Designing a minibinder against CheW

The target was CheW, the positive regulator of CheA protein activity, from Fusibacter.

Target sequence: MRNRHVDDVGEIKNMPKEIIKYLTFQVDKEVYGFDINFIVDINRIQEITLVPQQDAYVKGVINLRGQIIPVIEIRARFGKSVRAYDDRTCIIVMNFEEYTVGVIVDTVLEVVSVEKDQITSQKNFDKKSRFVQGITKSNDYMITLMDIEKLLFE

Starting binder sequence: GEIVILTLREHLQVINKARPQFREIAKKNGLDKNDFDDQLEVLFYMLEEYAEEKRERLRRERQ

Predicted complex (target, then binder):
């Protein structure tokens, strides 16, 4: 049984590396990521049926292959103004617990692989920071990794 | 009635509760359970029921 860690210079390792894959997307010029294990579909924006008496970030519902799926507006969740939708606007459909929910984002980028130990805790106190799991750097840009439970429900 | 605001979680709970009830209603009334317009009709009915129950609960809590 091994119970020690040593770094690359003379190191002894006994912990497995944990890789988490994130689907990256944009809101304005900022890049965000959702853990891909929660994602079941990515669609272009489609007609949304408004539902009355909802929180401001809940946009309404869509028809996804015969199922009613509620959708949220991530810009509204971040306290940003909602912009007009265009041909890059996507709905990221996610499963969380027994629920399925869509999230409207400005555009979807790519899937990136992140080692868990490369995720840095964010300590900013802006409105969206309470929904942040951490940040990481990939290639030439920073990625803000979202806490999905907090984004949807807190 | 008074307008109450329903949370995303409350909407999700009603949607999940509606799925088997929609199927039951469709058996009795001939509604196609996969018809989006019919599903919306059931959903809106159940959301209004939920909102009315929430309004009554809030009134009792204020007394």
């Amino acid at each position: 049984m091994r119970n020690r860690h040593v770094d690359d210079v003379g190191e002894i390792k006994n912990m497995p590396k944990e890789i988490i894959k994130y689907l990256t997307f944009q809101v304005d010029k900022e890049v965000y990521g959702f853990d891909i294990n929660f994602i079941v579909d990515i669609n272009r924006i489609q007609e949304i049926t408004l539902v009355p008496q909802q929180d401001a970030y809940v946009k309404g519902v869509i028809n996804l292959r015969g199922q009613i799926i509620p959708v949220i507006e991530i810009r509204a969740r971040f306290g940003k103004s909602v912009r007009a939708y265009d041909d890059r606007t996507c709905i990221i459909v996610m499963n969380f617990e027994e629920y399925t929910v869509g999230v409207i984002v400005d555009t979807v980028l790519e899937v990136v692989s992140v080692e868990k130990d490369q995720i840095t805790s964010q300590k900013n106190f802006d409105k969206k920071s309470r929904f942040v799991q951490g940040i990481t750097k990939s290639n030439d840009y920073m990625i803000t990794l979202m806490d999905i439970e907090k984004l949807l429900f807190e | 009635g008074e307008i109450v605001i329903l949370t995303l979680r409350e909407h999700l709970q009603v949607i999940n509760k509606a799925r088997p009830q929609f199927r039951e209603i469709a058996k009795k009334n001939g509604l196609d359970k996969n018809d989006f317009d019919d599903q919306l009709e059931v959903l809106f009915y159940m959301l209004e029921e939920y909102a009315e129950e929430k309004r009554e609960r809030l009134r009792r809590e204020r007394q």

Every structure and every verdict on binding here came from prediction, not measurement.

The first mutant changed F to Q at position 36, in the binder's second helix, where the phenylalanine lay against target residues I62, N63 and I68. It came out behind the starting design in the prediction. Q36 kept only N63, and the binder's I15 also lost touch with target I68. A polar amide was probably a poor cover for two nonpolar isoleucines.

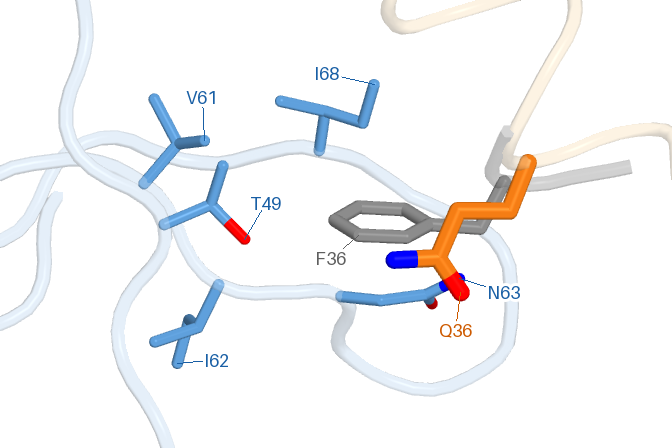
F to Q at binder position 36, with the old side chain in gray, the new one in orange and target residues, including I62, N63 and I68, in blue. Throughout, dashed lines are the polar contacts of just the one model drawn; the text follows the consensus of the predictions, so the two can differ.

In the binder's opening loop, I to T at position 3 replaced a residue that only grazed target Q53. The modelled interaction was essentially unchanged, and the mutation was not kept. T3 made no lasting contact, suggesting that this position contributed little.

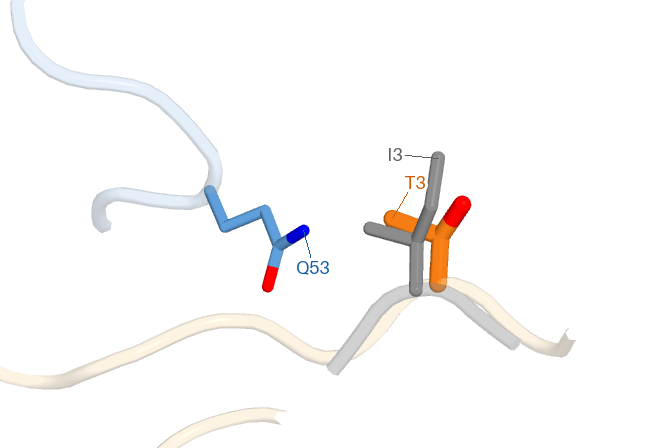
I to T at binder position 3, beside target Q53.

F to K at position 36 again removed the ring that rested on target I62, N63 and I68. The modelled interaction got weaker. K36 touched only N63, and the binder's I15 and Q39 both came away from target I68. Lysine has a long hydrocarbon stem, but a flexible, charged chain apparently could not replace a broad nonpolar face.

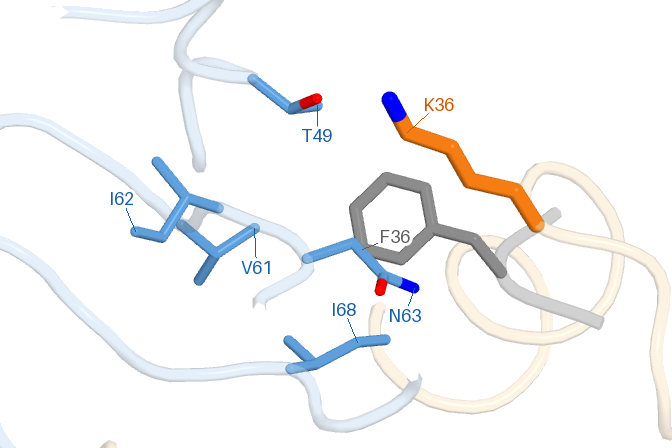
F to K at binder position 36, near target I62, N63 and I68.

Farther along the second helix, L to V at position 43 shortened another side chain touching target I68. The prediction put this mutant about level with the starting design, which was retained. V43 still reached I68. Elsewhere, binder H11 gained a hydrogen bond to the backbone of target P52, and binder L40 and L47 met target I68 and P52, respectively. Binder I5 lost target Q54 and binder L8 lost target P70, so gains and losses may have cancelled.

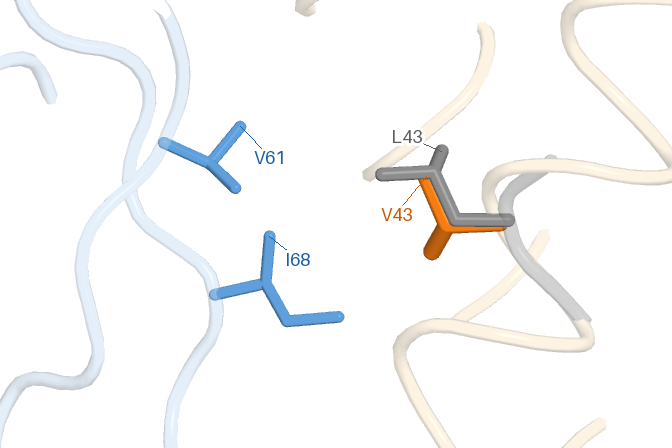
L to V at binder position 43, with target V61 and I68.

Its neighbor was changed next, F to M at position 44, where the ring sat on target V51. Predicted binding stayed about the same, and phenylalanine remained. M44 touched both V51 and P52 on the target, while binder I5 lost target Q54. A flexible nonpolar side chain seemed to serve here about as well as a ring.

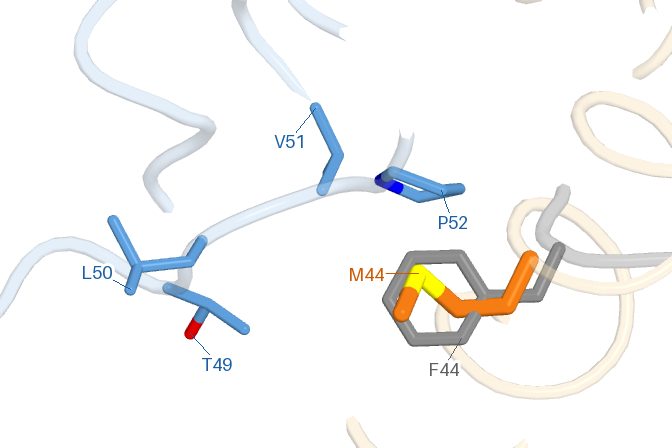
F to M at binder position 44, alongside target T49 through P52.

In the first helix, L to M at position 12 altered a residue nestled against target P70, Y99 and F153. This mutant came out neither ahead nor behind in the prediction and was set aside. M12 held the same partners, although binder I15 lost target I68 and binder N16 lost target Y99. Methionine resembles leucine in size and hydrophobicity, which probably explains the tolerance.

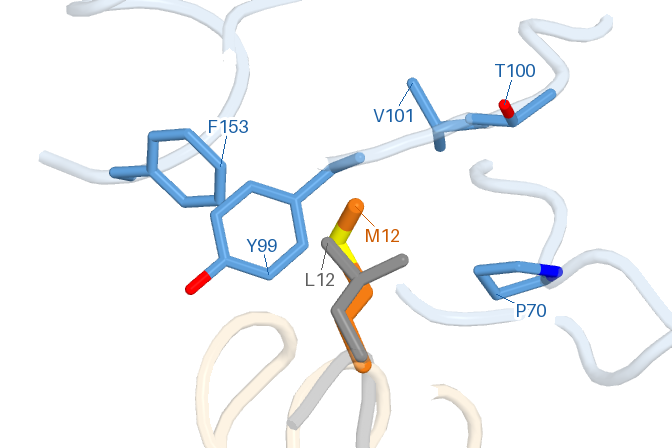
L to M at binder position 12, among target P70, Y99 and F153.

R to S at position 19, also in the first helix, replaced an arginine that hydrogen-bonded to the backbone of target I68. The result was a weaker modelled interaction. S19 had no stable contact with the target. Serine can donate a hydrogen bond too, but it was probably too short to span the gap.

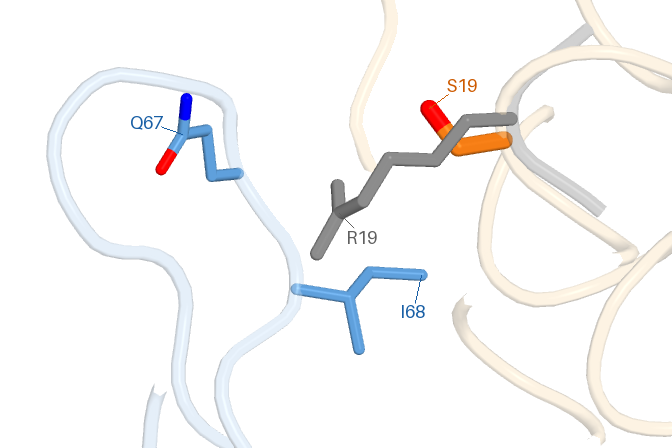
R to S at binder position 19, opposite target Q67 and I68.

The next mutant combined L to M at position 6, F to Q at position 36 and L to I at position 43. In the opening loop, L6 had formed backbone-to-backbone hydrogen bonds with target Q53 and D55. F36 had covered target I62, N63 and I68, and L43 had shared I68. The combination fell far behind in the prediction. The binder could not be placed reliably on the target, leaving no new contacts to interpret. Glutamine at 36 had been unfavorable alone and probably contributed, but the shares of the three mutations could not be separated.

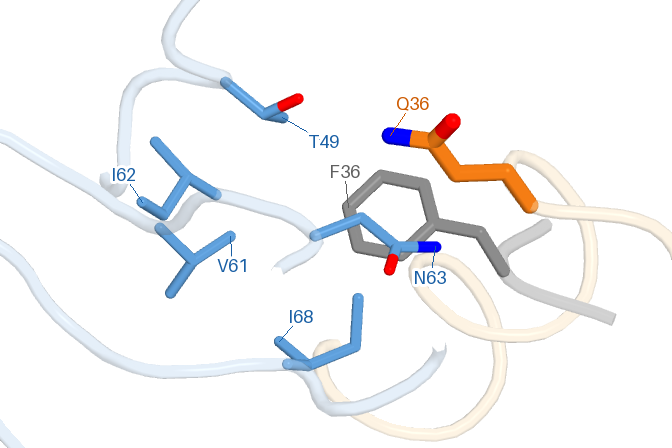
F to Q at binder position 36, one of three mutations made together, near target I62, N63 and I68.

R to F at position 9 changed a first-helix residue that formed a salt bridge with target E97 and leaned on target F153. The modelled interaction weakened. F9 kept F153 and added target Y99, but an uncharged ring cannot pair with a carboxylate. The extra aromatic contact apparently did not repay the lost salt bridge.

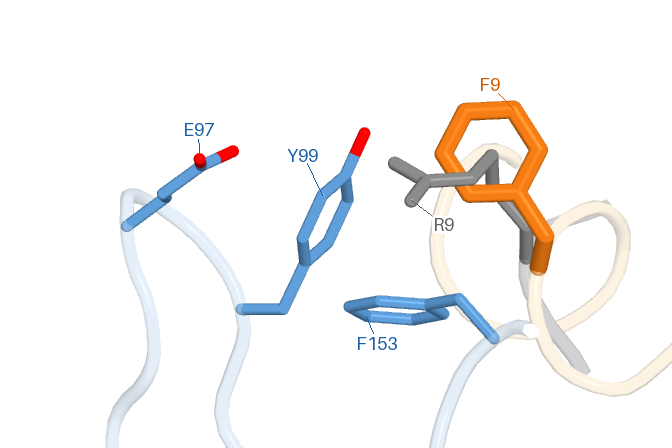
R to F at binder position 9, with target E97, Y99 and F153.

F to I at position 36 put a branched hydrocarbon in place of the ring touching target I62, N63 and I68. In the prediction it trailed the starting design. I36 retained N63 and I68 but missed I62, and binder I5 lost target Q54. Glutamine, lysine and isoleucine had all given up target I62, suggesting that this site needed phenylalanine's size and shape as well as its hydrophobicity.

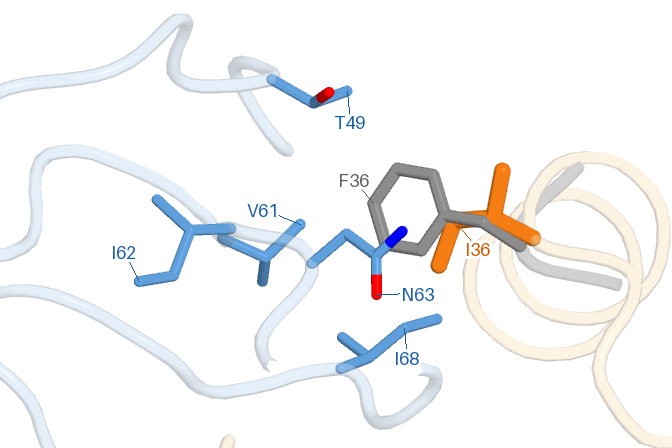
F to I at binder position 36, facing target I62, N63 and I68.

Back in the first helix, N to E at position 16 replaced an asparagine that hydrogen-bonded to the backbone of target E98 and touched target Y99. This mutant came out ahead in the prediction and became the best design so far. E16 stayed against Y99 without the hydrogen bond, and binder L47 gained contact with target P52. These contacts did not clearly explain the improvement.

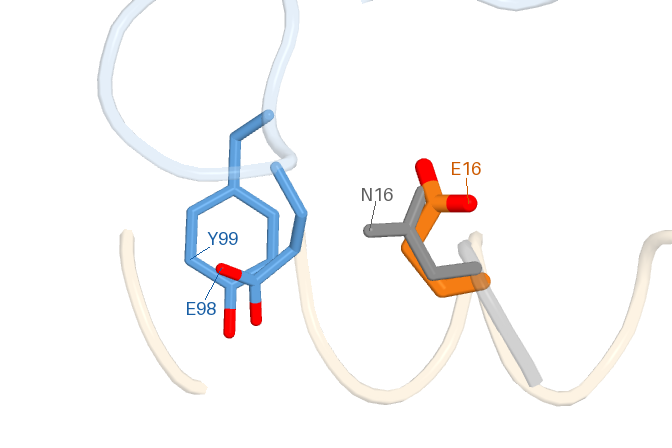
N to E at binder position 16, beside target E98 and Y99.

With E16 carried forward, the next mutation was H to F at position 11, in the first helix. In the best design so far, this histidine touched only target Q54. The modelled interaction got stronger, and F11 was kept. The new ring retained Q54 and reached target V51, V58, V61 and P70. Nearby contacts shifted, with target V101 passing from binder L8 to binder L12, and L8 also losing target P70. The likely reason for the gain was that a hollow lined with valines and proline suited a nonpolar ring better than a polar imidazole.

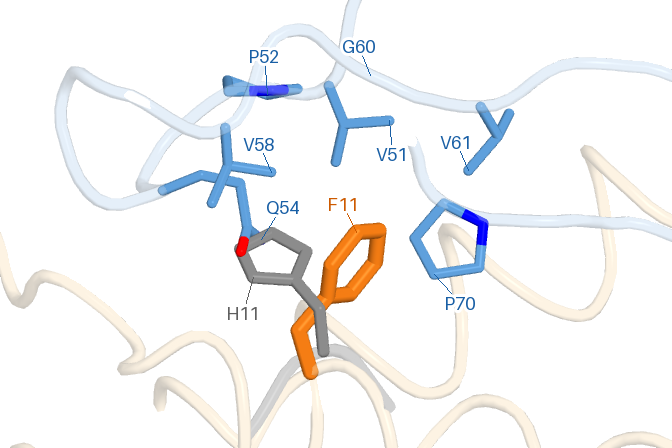
H to F at binder position 11, among target V51, Q54, V58, V61 and P70.

Three mutations then came together: L to Y at position 8, R to Q at position 9 and A to S at position 51. In the first helix, L8 had sat among target Y57, V58, I72, L152 and F153, while R9 paired with target E97 and touched F153. A51, in the second helix, had just brushed target Q53. The modelled interaction became far weaker. Y8 gained target P70 but lost F153, Q9 kept F153 without the salt bridge, and S51 hydrogen-bonded to Q53. Losing the charge pair and bringing a hydroxyl into a nonpolar pocket were both plausible costs, though this mutant isolated neither.

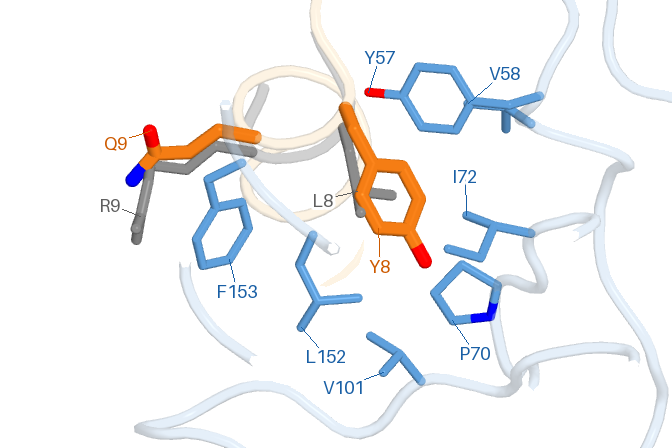
L to Y at binder position 8 and R to Q at position 9, with target Y57, V58, P70, I72, L152 and F153.

Another mutant combined G to N at position 1, L to F at position 8 and D to A at position 38. Neither G1, at the chain's start, nor D38, in the second helix, had a steady partner, whereas L8 occupied the pocket formed by target Y57, V58, I72, L152 and F153. The prediction placed this mutant ahead, and all three mutations joined F11 and E16 in the best design so far. F8 gave up Y57 but added target P70 and V101, while N1 and A38 stayed off the interface. Binder N34 met target G66, binder F22 left target I68, and binder L6 lost its backbone hydrogen bond with target D55. Fuller packing by F8 was a reasonable explanation, but the gain belonged to the three mutations together.

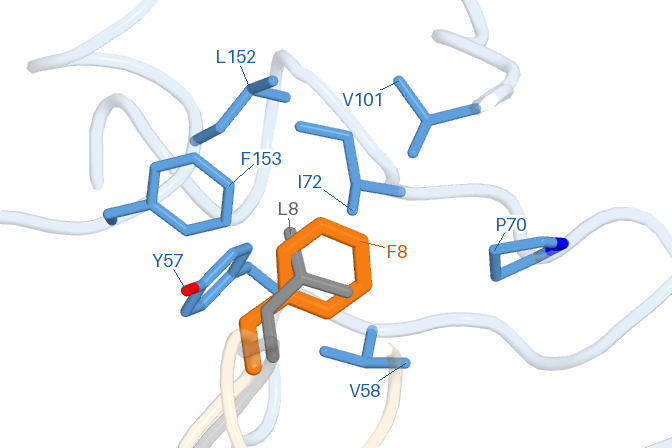
L to F at binder position 8, among target V58, P70, I72, V101, L152 and F153.

F to W at position 8 enlarged the ring that now contacted target V58, P70, I72, V101, L152 and F153. This mutant came out behind the best design so far in the prediction. W8 kept most of those contacts, reached target Y57 and hydrogen-bonded to the backbone of L152. However, binder R9 lost its salt bridge with target E97, and binder I5 lost target D55. The bulkier indole may have fitted only by displacing its neighbors, so that local gains came at a cost elsewhere.

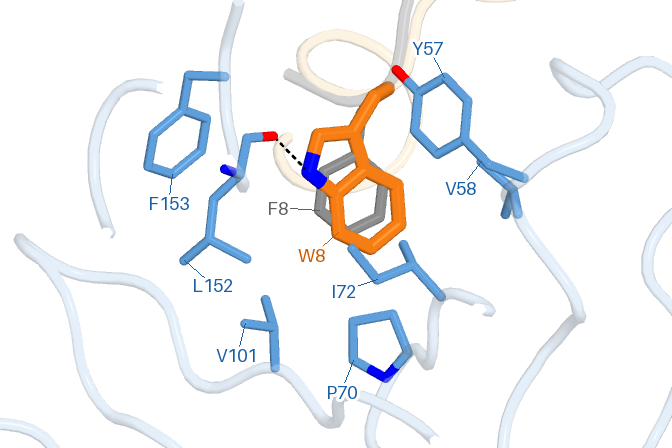
F to W at binder position 8, with target Y57, V58, P70, I72, V101, L152 and F153.

F to Y at position 44 added a hydroxyl to the ring resting on target V51. There was no appreciable change in predicted binding, so F44 stayed. Y44 touched target V51 and P52 and hydrogen-bonded to the backbone of target L50. Binder A51 gained target Q53, while binder F11 lost target V61. The new hydrogen bond may have brought little because both partners could otherwise bond to water.

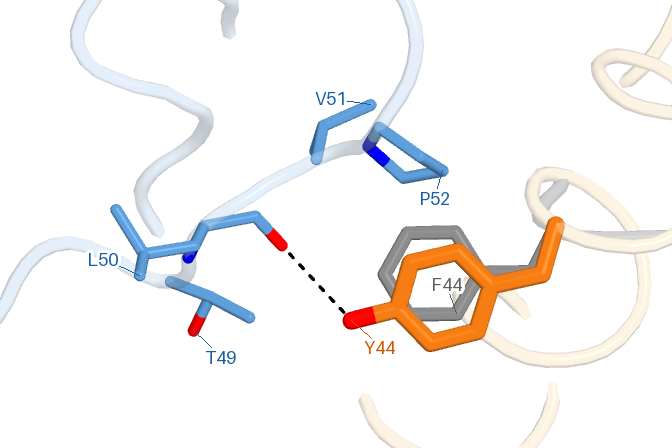
F to Y at binder position 44, alongside target L50, V51 and P52.

F to H at position 11 restored the original residue where phenylalanine contacted target V51, Q54, V58, V61 and P70. The modelled interaction grew weaker. H11 kept V51 and Q54, even forming a hydrogen bond with Q54, but lost V58, V61 and P70. The swap had now been made in both directions, and both results suggested that nonpolar packing mattered more here than polar bonding.

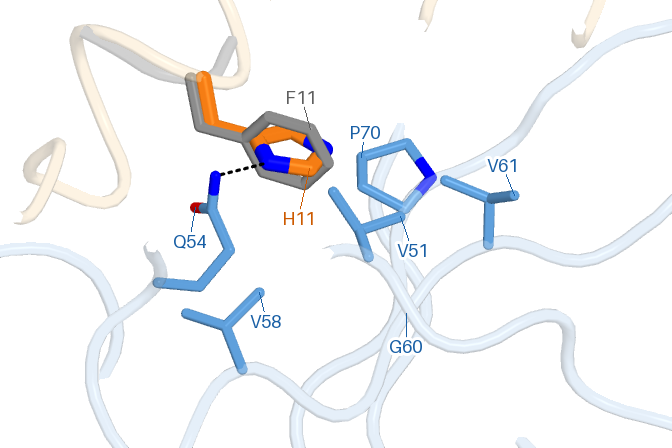
F to H at binder position 11, among target V51, Q54, V58, V61 and P70.

L to V at position 6, F to D at position 8 and L to F at position 43 were made together. L6 had shared a backbone hydrogen bond with target Q53, F8 had filled the pocket around target I72 and V101, and L43 had touched target I68. In the prediction this mutant came out far behind. V6 only skimmed target Q53 and Q54, while F43 kept I68. D8 touched target D55, Y57 and V58 and lost the rest of the pocket. Its backbone hydrogen-bonded to D55, but the two negative charges lay close together. Among other shifts, the salt bridge from binder R9 to target E97 disappeared. An emptied pocket and charge repulsion were likely costs, although the other two mutations may also have mattered.

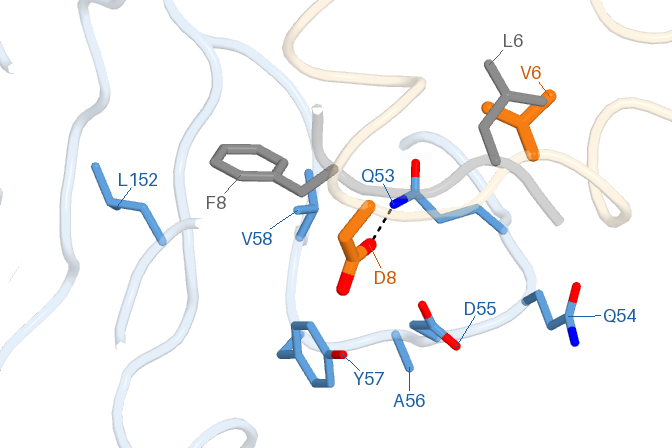
F to D at binder position 8 and L to V at position 6, near target Q53 through V58 and L152.

A further mutant carried L to S at position 6, F to W at position 44 and R to N at position 55. L6 had bonded through its backbone to target Q53, F44 had rested on target V51, and R55, in the second helix, had made only glancing contact with Q53. The modelled interaction was much weaker. S6 lost the backbone bond and merely brushed target Q54 and D55, both of which binder I5 no longer packed against. W44 touched target P52 instead of V51, and N55 had no steady partner. A loosened opening loop or an oversized ring at 44 could have been responsible, but neither was tested alone.

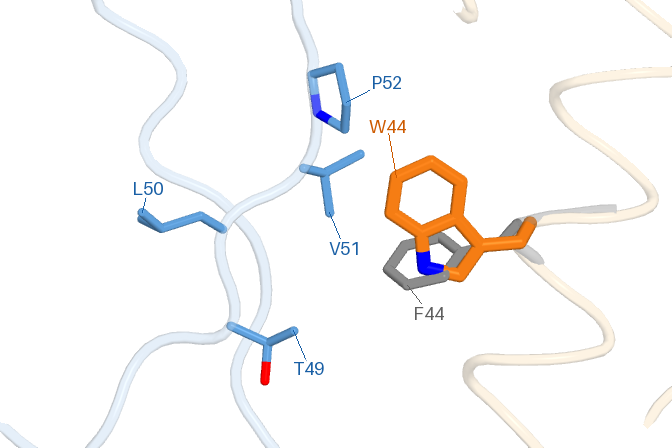
F to W at binder position 44, alongside target T49 through P52.

The best design overall carried G to N at position 1, L to F at position 8, H to F at position 11, N to E at position 16 and D to A at position 38. It came out far ahead of the starting design in the prediction, with a confidently modelled interface.

Final binder sequence: NEIVILTFREFLQVIEKARPQFREIAKKNGLDKNDFDAQLEVLFYMLEEYAEEKRERLRRERQ

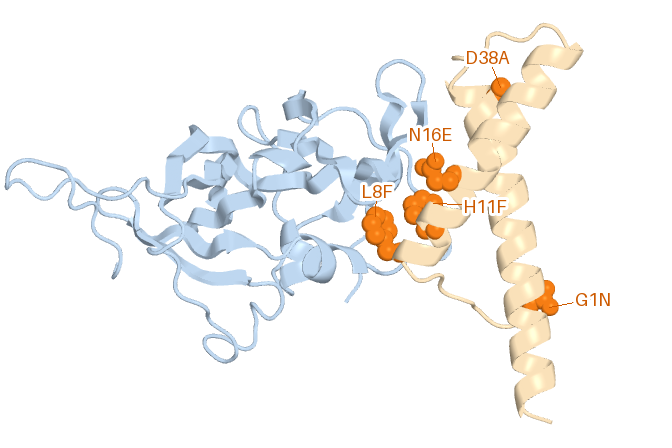
The whole final complex, with the target in pale blue, the binder in pale orange and the side chains that differ from the start as orange spheres.

Against CheW, the predictions favored a nonpolar core built around binder positions 8, 11 and 36. Phenylalanine at 11 suited the hollow around target V51, V58, V61 and P70 better than histidine. Phenylalanine at 36 covered target I62, N63 and I68, where glutamine, lysine and isoleucine all fell short. At 8, phenylalanine filled the pocket around target I72, V101 and F153 and was preferred to tryptophan, although its advantage over leucine was seen only alongside other mutations. The supporting hydrophobic positions were more forgiving, accepting leucine or methionine at 12, leucine or valine at 43, and phenylalanine, methionine or tyrosine at 44.

Around that core, the predictions favored arginine at binder position 9 to pair with target E97, arginine at 19 to reach the backbone of target I68 and, for unclear reasons, glutamate at 16. They also suggested keeping L6 and its backbone bond to target Q53, and avoiding tyrosine or aspartate at 8 and tryptophan at 44, though that evidence came only from combined mutants. An added hydrogen bond or a larger ring did not improve predicted binding when it came at the expense of the nonpolar packing or the salt bridge.